# Substitutions in a minibinder against a bacterial RNA-binding protein

The target is an RNA-binding protein, or possibly one domain of it, from the Terrabacteria group.

Target sequence: MINFKLETEYIELNKLLKVTQICSSGGIANHLITDKLVRVDGEIETRKRCKIRSGQRVTYKNKSILVE

The starting minibinder, 80 residues long: GLTPADERFLARHARFQANAFRLAARLLRLARRGEVPVRQAEERVEDAQIVVEHHPRAAEEFRRILERLERELEELRRSR

Predicted starting complex, target first:
Amino acid sequence: MINFKLETEYIELNKLLKVTQICSSGGIANHLITDKLVRVDGEIETRKRCKIRSGQRVTYKNKSILVE
Amino acid sequence: GLTPADERFLARHARFQANAFRLAARLLRLARRGEVPVRQAEERVEDAQIVVEHHPRAAEEFRRILERLERELEELRRSR
């Protein structure tokens, strides 16, 4: 499990996947999101630039990110 | 590259933040030696840019390191 400390109002979902090293490129992150493989707070999210805020949890396969 | 002072600063921050800079410096070194494509170093520098964008409290120190790595990337592009 990854804890991501957020110091801004939000981070875009695709940037979150990249900076946490779940994805090696933004293109891969975008494809995973639009292919319905990524969940935000338990629900499928298809918006690649979805704003993720403190308190949310993002999951992909067996990996999860708690945004704090 | 990273100096000892950079490493001391990075050690005070979350592992994924510090690793973005460490990996960028490593991949720049490897790309300069011709051991990895320049594109891979570019992707790692972009990770460091994301860190700077999302950590305004320490942004000045992170940015100083990032700017050095960006100069190294530009030099590498011109030498190719």
């Amino acid at each position: 499990m990854i804890n991501f400390k957020l110091e801004t109002e939000y981070i875009e979902l695709n940037k979150l996947l990249k900076v946490t090293q779940i994805c090696s490129s933004g293109g891969i992150a975008n494809h995973l999101i639009t292919d319905k493989l990524v969940r935000v707070d338990g629900e499928i999210e298809t918006r690649k630039r979805c704003k993720i805020r403190s308190g949310q949890r993002v999951t992909y396969k067996n990996k999860s990110i708690l945004v704090e | 590259g990273l100096t000892p002072a950079d490493e001391r600063f990075l050690a005070r921050h979350a592992r994924f933040q510090a690793n973005a800079f460490r990996l960028a410096a490593r991949l720049l070194r490897l790309a300069r030696r011709g051991e990895v494509p320049v594109r891979q170093a570019e992707e790692r520098v972009e990770d460091a840019q994301i860190v700077v964008e999302h950590h305004p409290r320490a942004a000045e120190e992170f940015r100083r390191i990032l700017e050095r790595l960006e100069r190294e990337l530009e030099e590498l592009r011109r030498s190719r």

The site takes in the target's first strand (Ile2 to Phe4), the loop after it (Lys5 to Thr8, Tyr10 and Ile11), a helical face bearing Lys15, Lys18 and Val19, and a second loop (Gln21 and Cys23 to Ser25) that enters a helix at Gly26. All structures and outcomes here are computed, not measured: a model scores predicted interfaces. Each design is built on, and compared with, the best so far, called the template.

1. F9M and H54M come together. The binder's Phe9, in helix 1, has no stable contact with the target, while His54, in helix 3, rests against the target's Thr8 and Ile11. The design scores below the starting sequence, which remains the template. The model cannot place it on the target with confidence. Methionine may be a poor stand-in for the histidine ring, but the two substitutions cannot be separated.

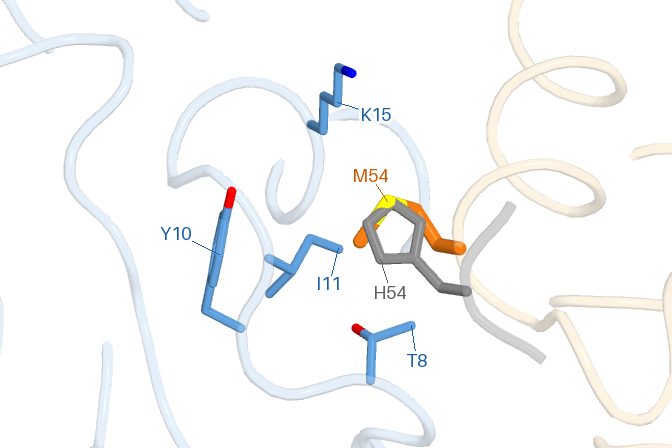
H54M with the target's Thr8, Tyr10, Ile11 and Lys15, the old side chain in gray, the new in orange and target residues in blue. Throughout, dashed lines are the polar contacts of just the one model drawn; the text goes by what most predictions agree on, which may be fewer bonds.

2. F16T replaces a phenylalanine in helix 2 that only grazes the target's Asn3 and Val19. This design outperforms the template in silico by a wide margin and takes its place. Thr16 hydrogen-bonds to the backbone of Asn3 and lies against the target's Phe4 and Thr20. The binder's Leu23 also gains contact with Gln21, and its Asp47 with Lys18 and Val19, though His54 leaves Thr8. Removing a bulky ring probably lets both helices settle closer to the target.

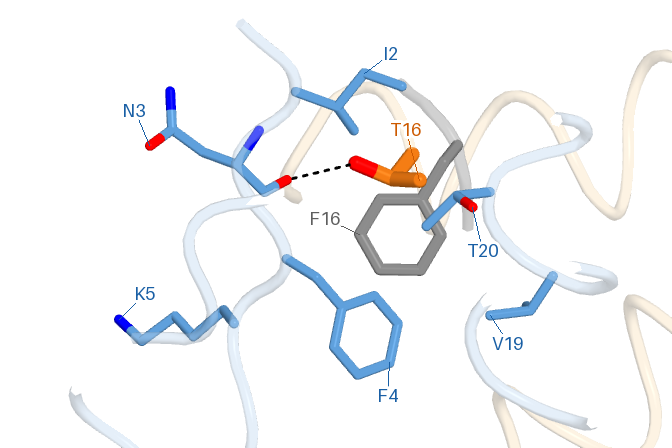
F16T with the target's Ile2, Asn3, Phe4, Lys5, Val19 and Thr20.

3. D47T and E53H replace two acids in helix 3. Asp47 sits against the target's Lys18 and Val19 and forms a salt bridge with that lysine, while Glu53 pairs with the target's Lys15. By the score, the result is far inferior. Thr47 keeps the packing, but both salt bridges are gone, and His53 only brushes the target's Thr8. The binder's His54 gains hydrogen bonds to the first target loop, while its Arg44 loses one to the second. Losing negative charge opposite two lysines is the likely cost.

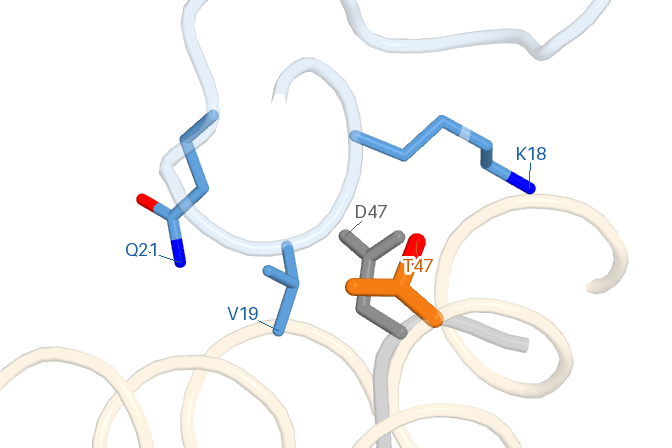
D47T with the target's Lys18, Val19 and Gln21.

4. I50Y and H54S fall on successive turns of helix 3. Ile50 lies against the target's Lys15 and Val19. His54 touches the target's Leu6 and Ile11 and shares a backbone hydrogen bond with Glu7. The model finds this design much less likely to bind, and gives it no reliable placement. Tyrosine may crowd the target helix, serine may leave a gap by the loop, or both.

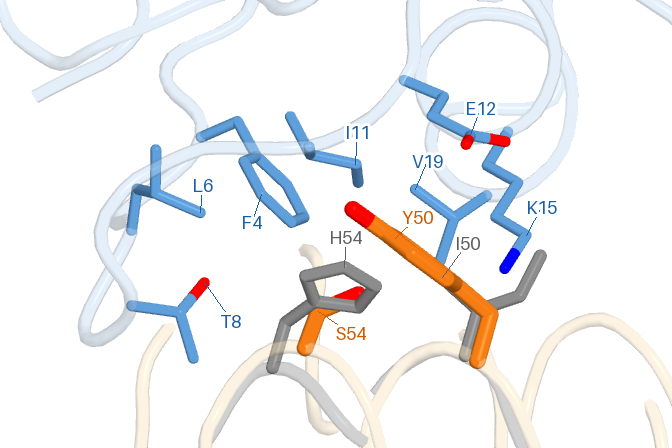
I50Y and H54S, laid onto the template's pose, with target residues including Leu6, Ile11, Lys15 and Val19.

5. I50K and V51I alter neighbors in helix 3, where Ile50 covers the target's Lys15 and Val19 and Val51 just reaches Val19. The pair is expected to hurt badly. No dependable complex emerges. A lysine would bring positive charge to a nonpolar contact beside the target's own lysines, a plausible penalty, although the extra bulk at position 51 could contribute.

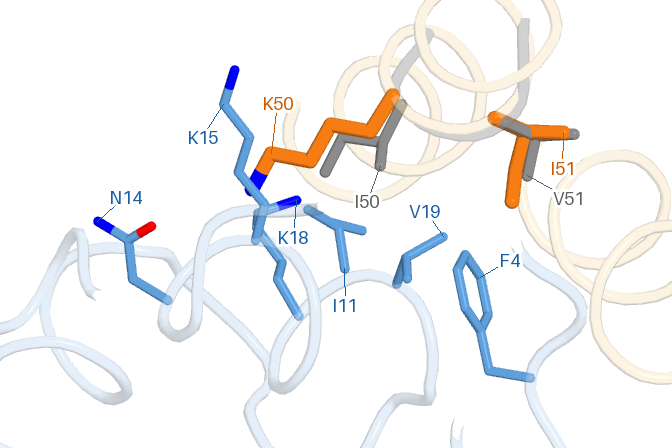
I50K and V51I, laid onto the template's pose, with target residues including Lys15, Lys18 and Val19.

6. H13M and A58M change two binder loop residues, neither in steady contact with the target. The design scores above the template and replaces it, so both methionines go forward with Thr16. Met13 still has no regular partner, and Met58 only skims the target's Glu7. Thr16 even loses its hydrogen bond to Asn3 and its contact with Thr20. The contacts do not explain the gain, and neither substitution can be credited alone.

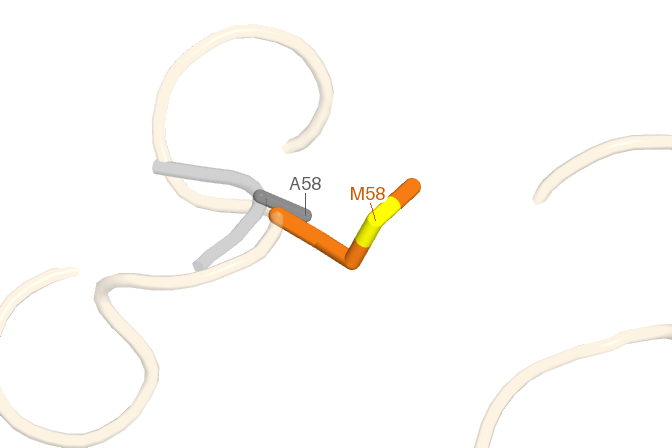
A58M, with no target residue near enough to be drawn.

7. E46A trims a helix 3 glutamate that forms a salt bridge with the target's Lys18 in this template. It underperforms heavily in silico. Ala46 makes no lasting contact, and although the binder's Thr16 regains its bond to Asn3 and its Arg57 settles against Glu7, these do not compensate. The salt bridge appears to matter even though the binder's Glu43 and Asp47 engage the same lysine.

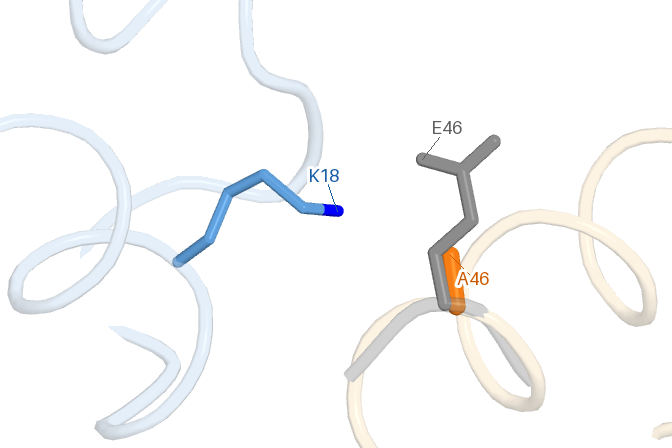
E46A with the target's Lys18.

8. E46A is now paired with E53T. Glu46 bridges to the target's Lys18, while Glu53, in this template, makes only glancing contact with the target's Thr8 and Lys15. The design scores far below the template, and its position on the target is uncertain. Since E46A alone is expected to hurt greatly, this says little about threonine at position 53.

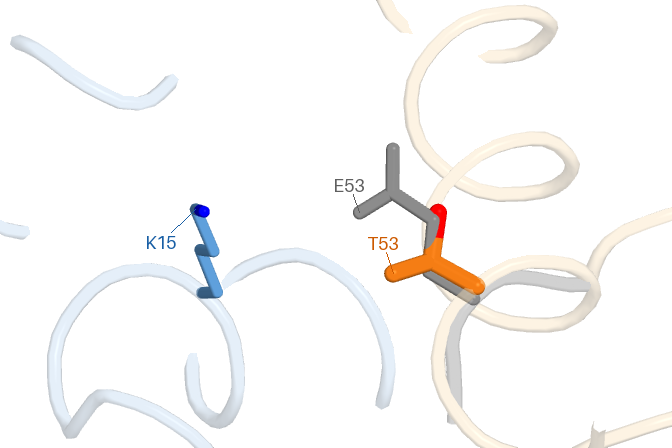
E53T with the target's Lys15.

9. H54Y and R57H change the end of helix 3 and the loop beyond. His54 nestles against the target's Leu6, Thr8 and Ile11, with a backbone hydrogen bond to Glu7, and Arg57 holds Glu7 through a salt bridge and a hydrogen bond from its own backbone. Binding is much less likely, by the model. Tyr54 shifts to the target's Thr8, Tyr10, Ile11 and Lys15 and loses the backbone bond, His57 scarcely reaches Glu7, and the binder's Pro56 loses that residue too. A loosened hold on Glu7 is the probable cause, and either substitution could contribute.

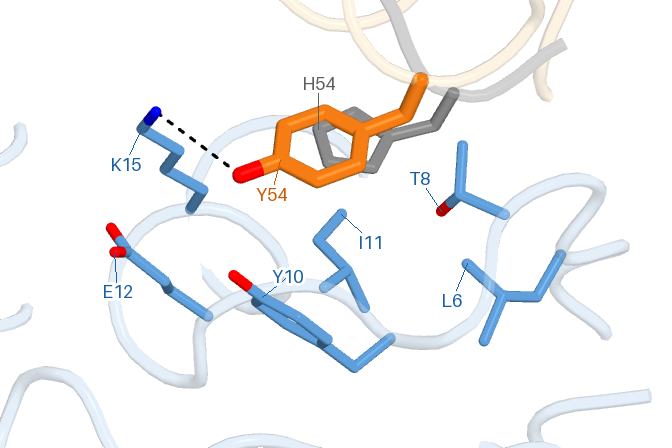
H54Y with the target's Leu6, Thr8, Tyr10, Ile11, Glu12 and Lys15.

10. R44E reverses a charge in helix 3. Arg44 lies close to the target's Lys18, also positive, and rests on the target's Ser24 while hydrogen-bonding to its backbone. The design is far inferior by the score, with no convincing docked arrangement. Relieving the repulsion apparently counts for less than the Ser24 contact: glutamate is shorter and cannot donate a hydrogen bond from its side chain. It may also repel the binder's neighboring acids.

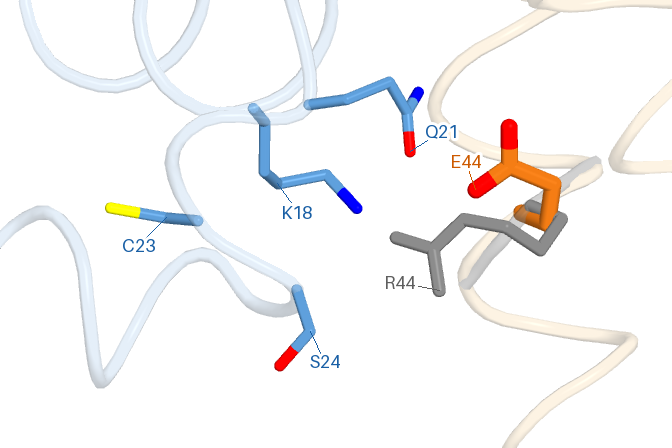
R44E, laid onto the template's pose, with the target's Lys18, Gln21, Cys23 and Ser24.

11. D47E adds one methylene to the acid in mid-helix 3. Here Asp47 touches the target's Lys18 and Val19, bridges to the lysine and hydrogen-bonds to Gln21. The substitution is expected to hurt severely, and the model settles on no clear binding mode. With the charge unchanged, the inference is that this spot requires aspartate's short reach.

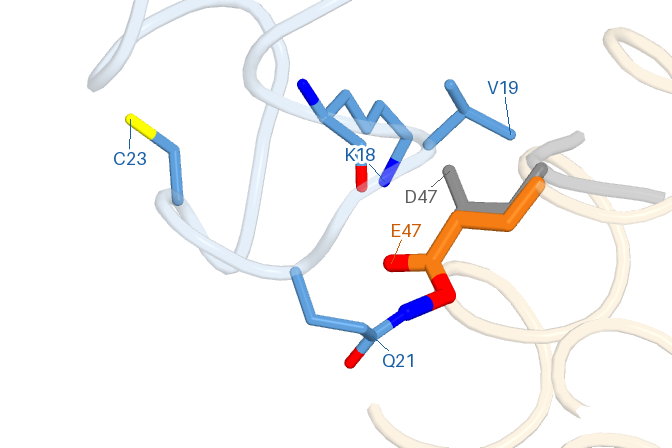
D47E with the target's Lys18, Val19, Gln21 and Cys23.

12. D47S puts a small, neutral hydroxyl in place of the same aspartate, with its contacts to the target's Lys18, Val19 and Gln21. This design underperforms the template in silico. Ser47 hydrogen-bonds to the Lys18 backbone and the binder's Arg44 picks up Gln21, but the salt bridges from binder positions 47 and 43 both disappear. The drop is smaller than with glutamate, suggesting that a short polar residue can fit here but cannot replace the charge.

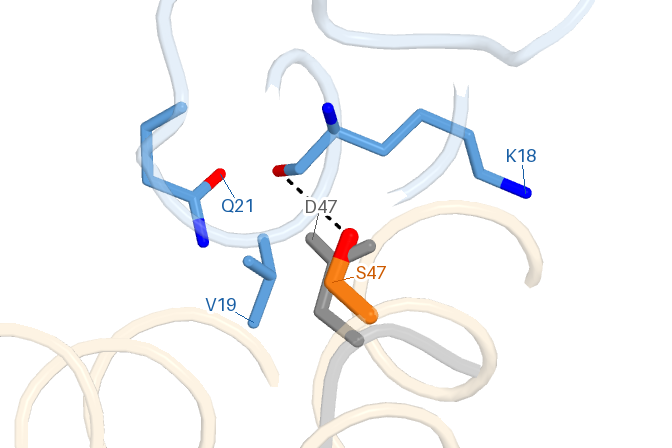
D47S with the target's Lys18, Val19 and Gln21.

13. P37S changes a proline in the loop before helix 3 that has no persistent target contact. The design scores below the template. Ser37 has no such contact either, so the interface offers no explanation. Proline may help by stiffening the approach to the helix.

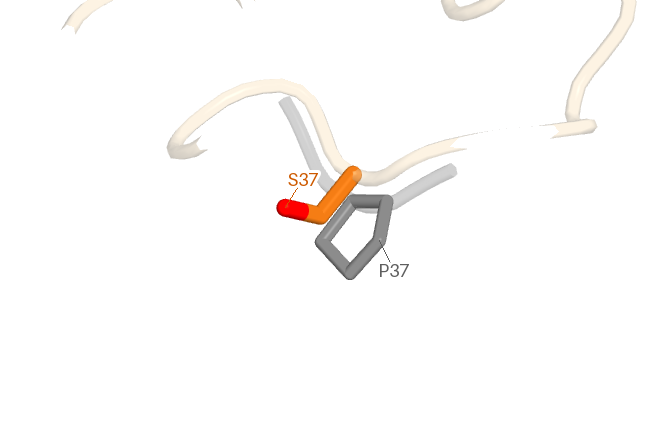
P37S, with no target residue close enough to be shown.

14. E43S shortens a helix 3 glutamate that leans on the target's Ser25 and engages Lys18 through both a salt bridge and its backbone. By the model, this design is much less likely to bind. Ser43 keeps the backbone bond and adds hydrogen bonds to Lys18 and the backbone of the target's Ser24. Its salt bridge goes, however, as do the binder's links from Glu46 to Lys18, Asp47 to Gln21 and Arg44 to the Ser24 backbone. Glu43 seems to organize a network that serine cannot sustain.

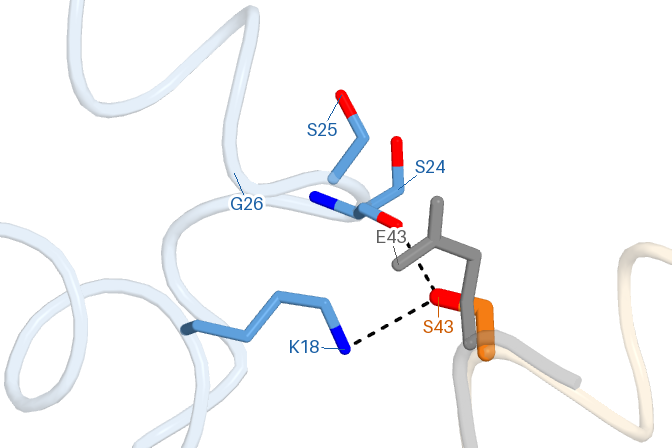
E43S with the target's Lys18, Ser24, Ser25 and Gly26.

15. H54W enlarges the ring that sits among the target's Leu6, Thr8 and Ile11, beside the backbone bond to Glu7. It scores far below the template and cannot be docked with confidence. The indole is probably too large. Methionine, serine and tyrosine here also appear in lower-scoring designs, though with other substitutions, which is consistent with a need for histidine's particular shape and polarity.

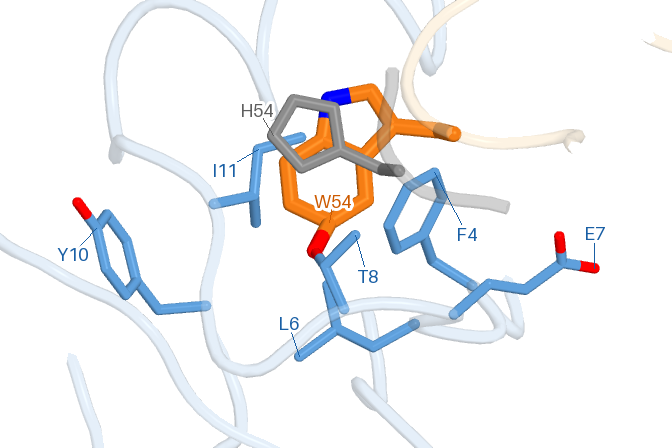
H54W with the target's Phe4, Leu6, Glu7, Thr8, Tyr10 and Ile11.

16. T16V and L23S both lie in helix 2. Thr16 now lightly touches the target's Ile2, Asn3, Phe4 and Val19, and Leu23 rests on the target's Gln21. The design scores about level with the template, which is retained. Val16 fits against the target's Phe4, Val19 and Thr20, while Ser23 loses contact. The binder's Arg44 trades its bond to Ser24 for contacts with Val19 and Gln21, and its Arg57 loses the salt bridge to Glu7. Both substitutions may be tolerated, or their effects may cancel.

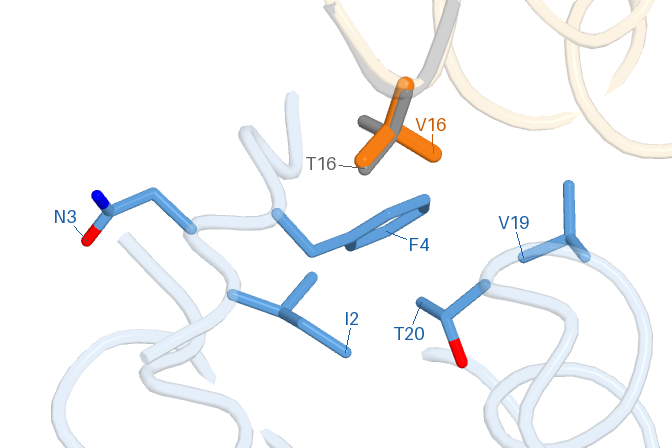
T16V with the target's Ile2, Asn3, Phe4, Val19 and Thr20.

The best overall is design 6, which carries H13M, F16T and A58M. It scores far above the start, and its interface is predicted with confidence.

Final sequence: GLTPADERFLARMARTQANAFRLAARLLRLARRGEVPVRQAEERVEDAQIVVEHHPRMAEEFRRILERLERELEELRRSR

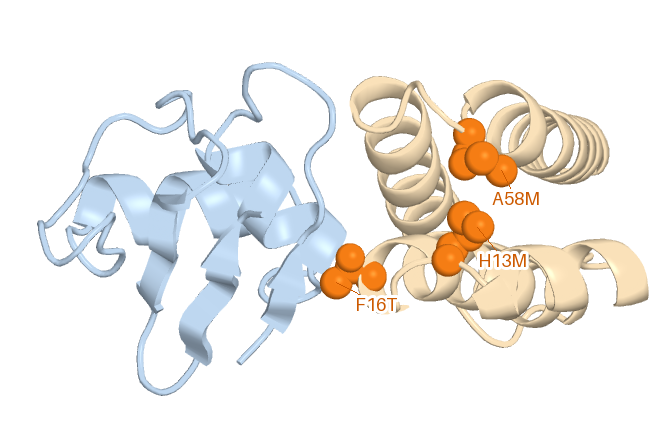
The final complex, with the target pale blue, the binder pale orange and side chains that differ from the start as orange spheres.

The predictions favor a binder whose third helix and following loop carry the interface. The target's Lys18 is best met by three acids: Glu43, Glu46 and specifically aspartate at 47. Arginine at binder position 44 reaches the target's Ser24, and a moderate nonpolar side chain, isoleucine, at 50 covers Lys15 and Val19. Histidine at 54 fits the target's first loop, where the binder's His55, Pro56 and Arg57 gather around Glu7.

On helix 2, the model prefers a small branched residue to phenylalanine at position 16, threonine or perhaps valine. It also favors Pro37 and the Met13 and Met58 pair, for reasons the contacts do not reveal. The changes to avoid, by these predictions, are neutralizing the acids around the target's Lys18, lengthening Asp47, reversing the charge of Arg44, enlarging His54 and, less certainly, putting bulk or positive charge at position 50.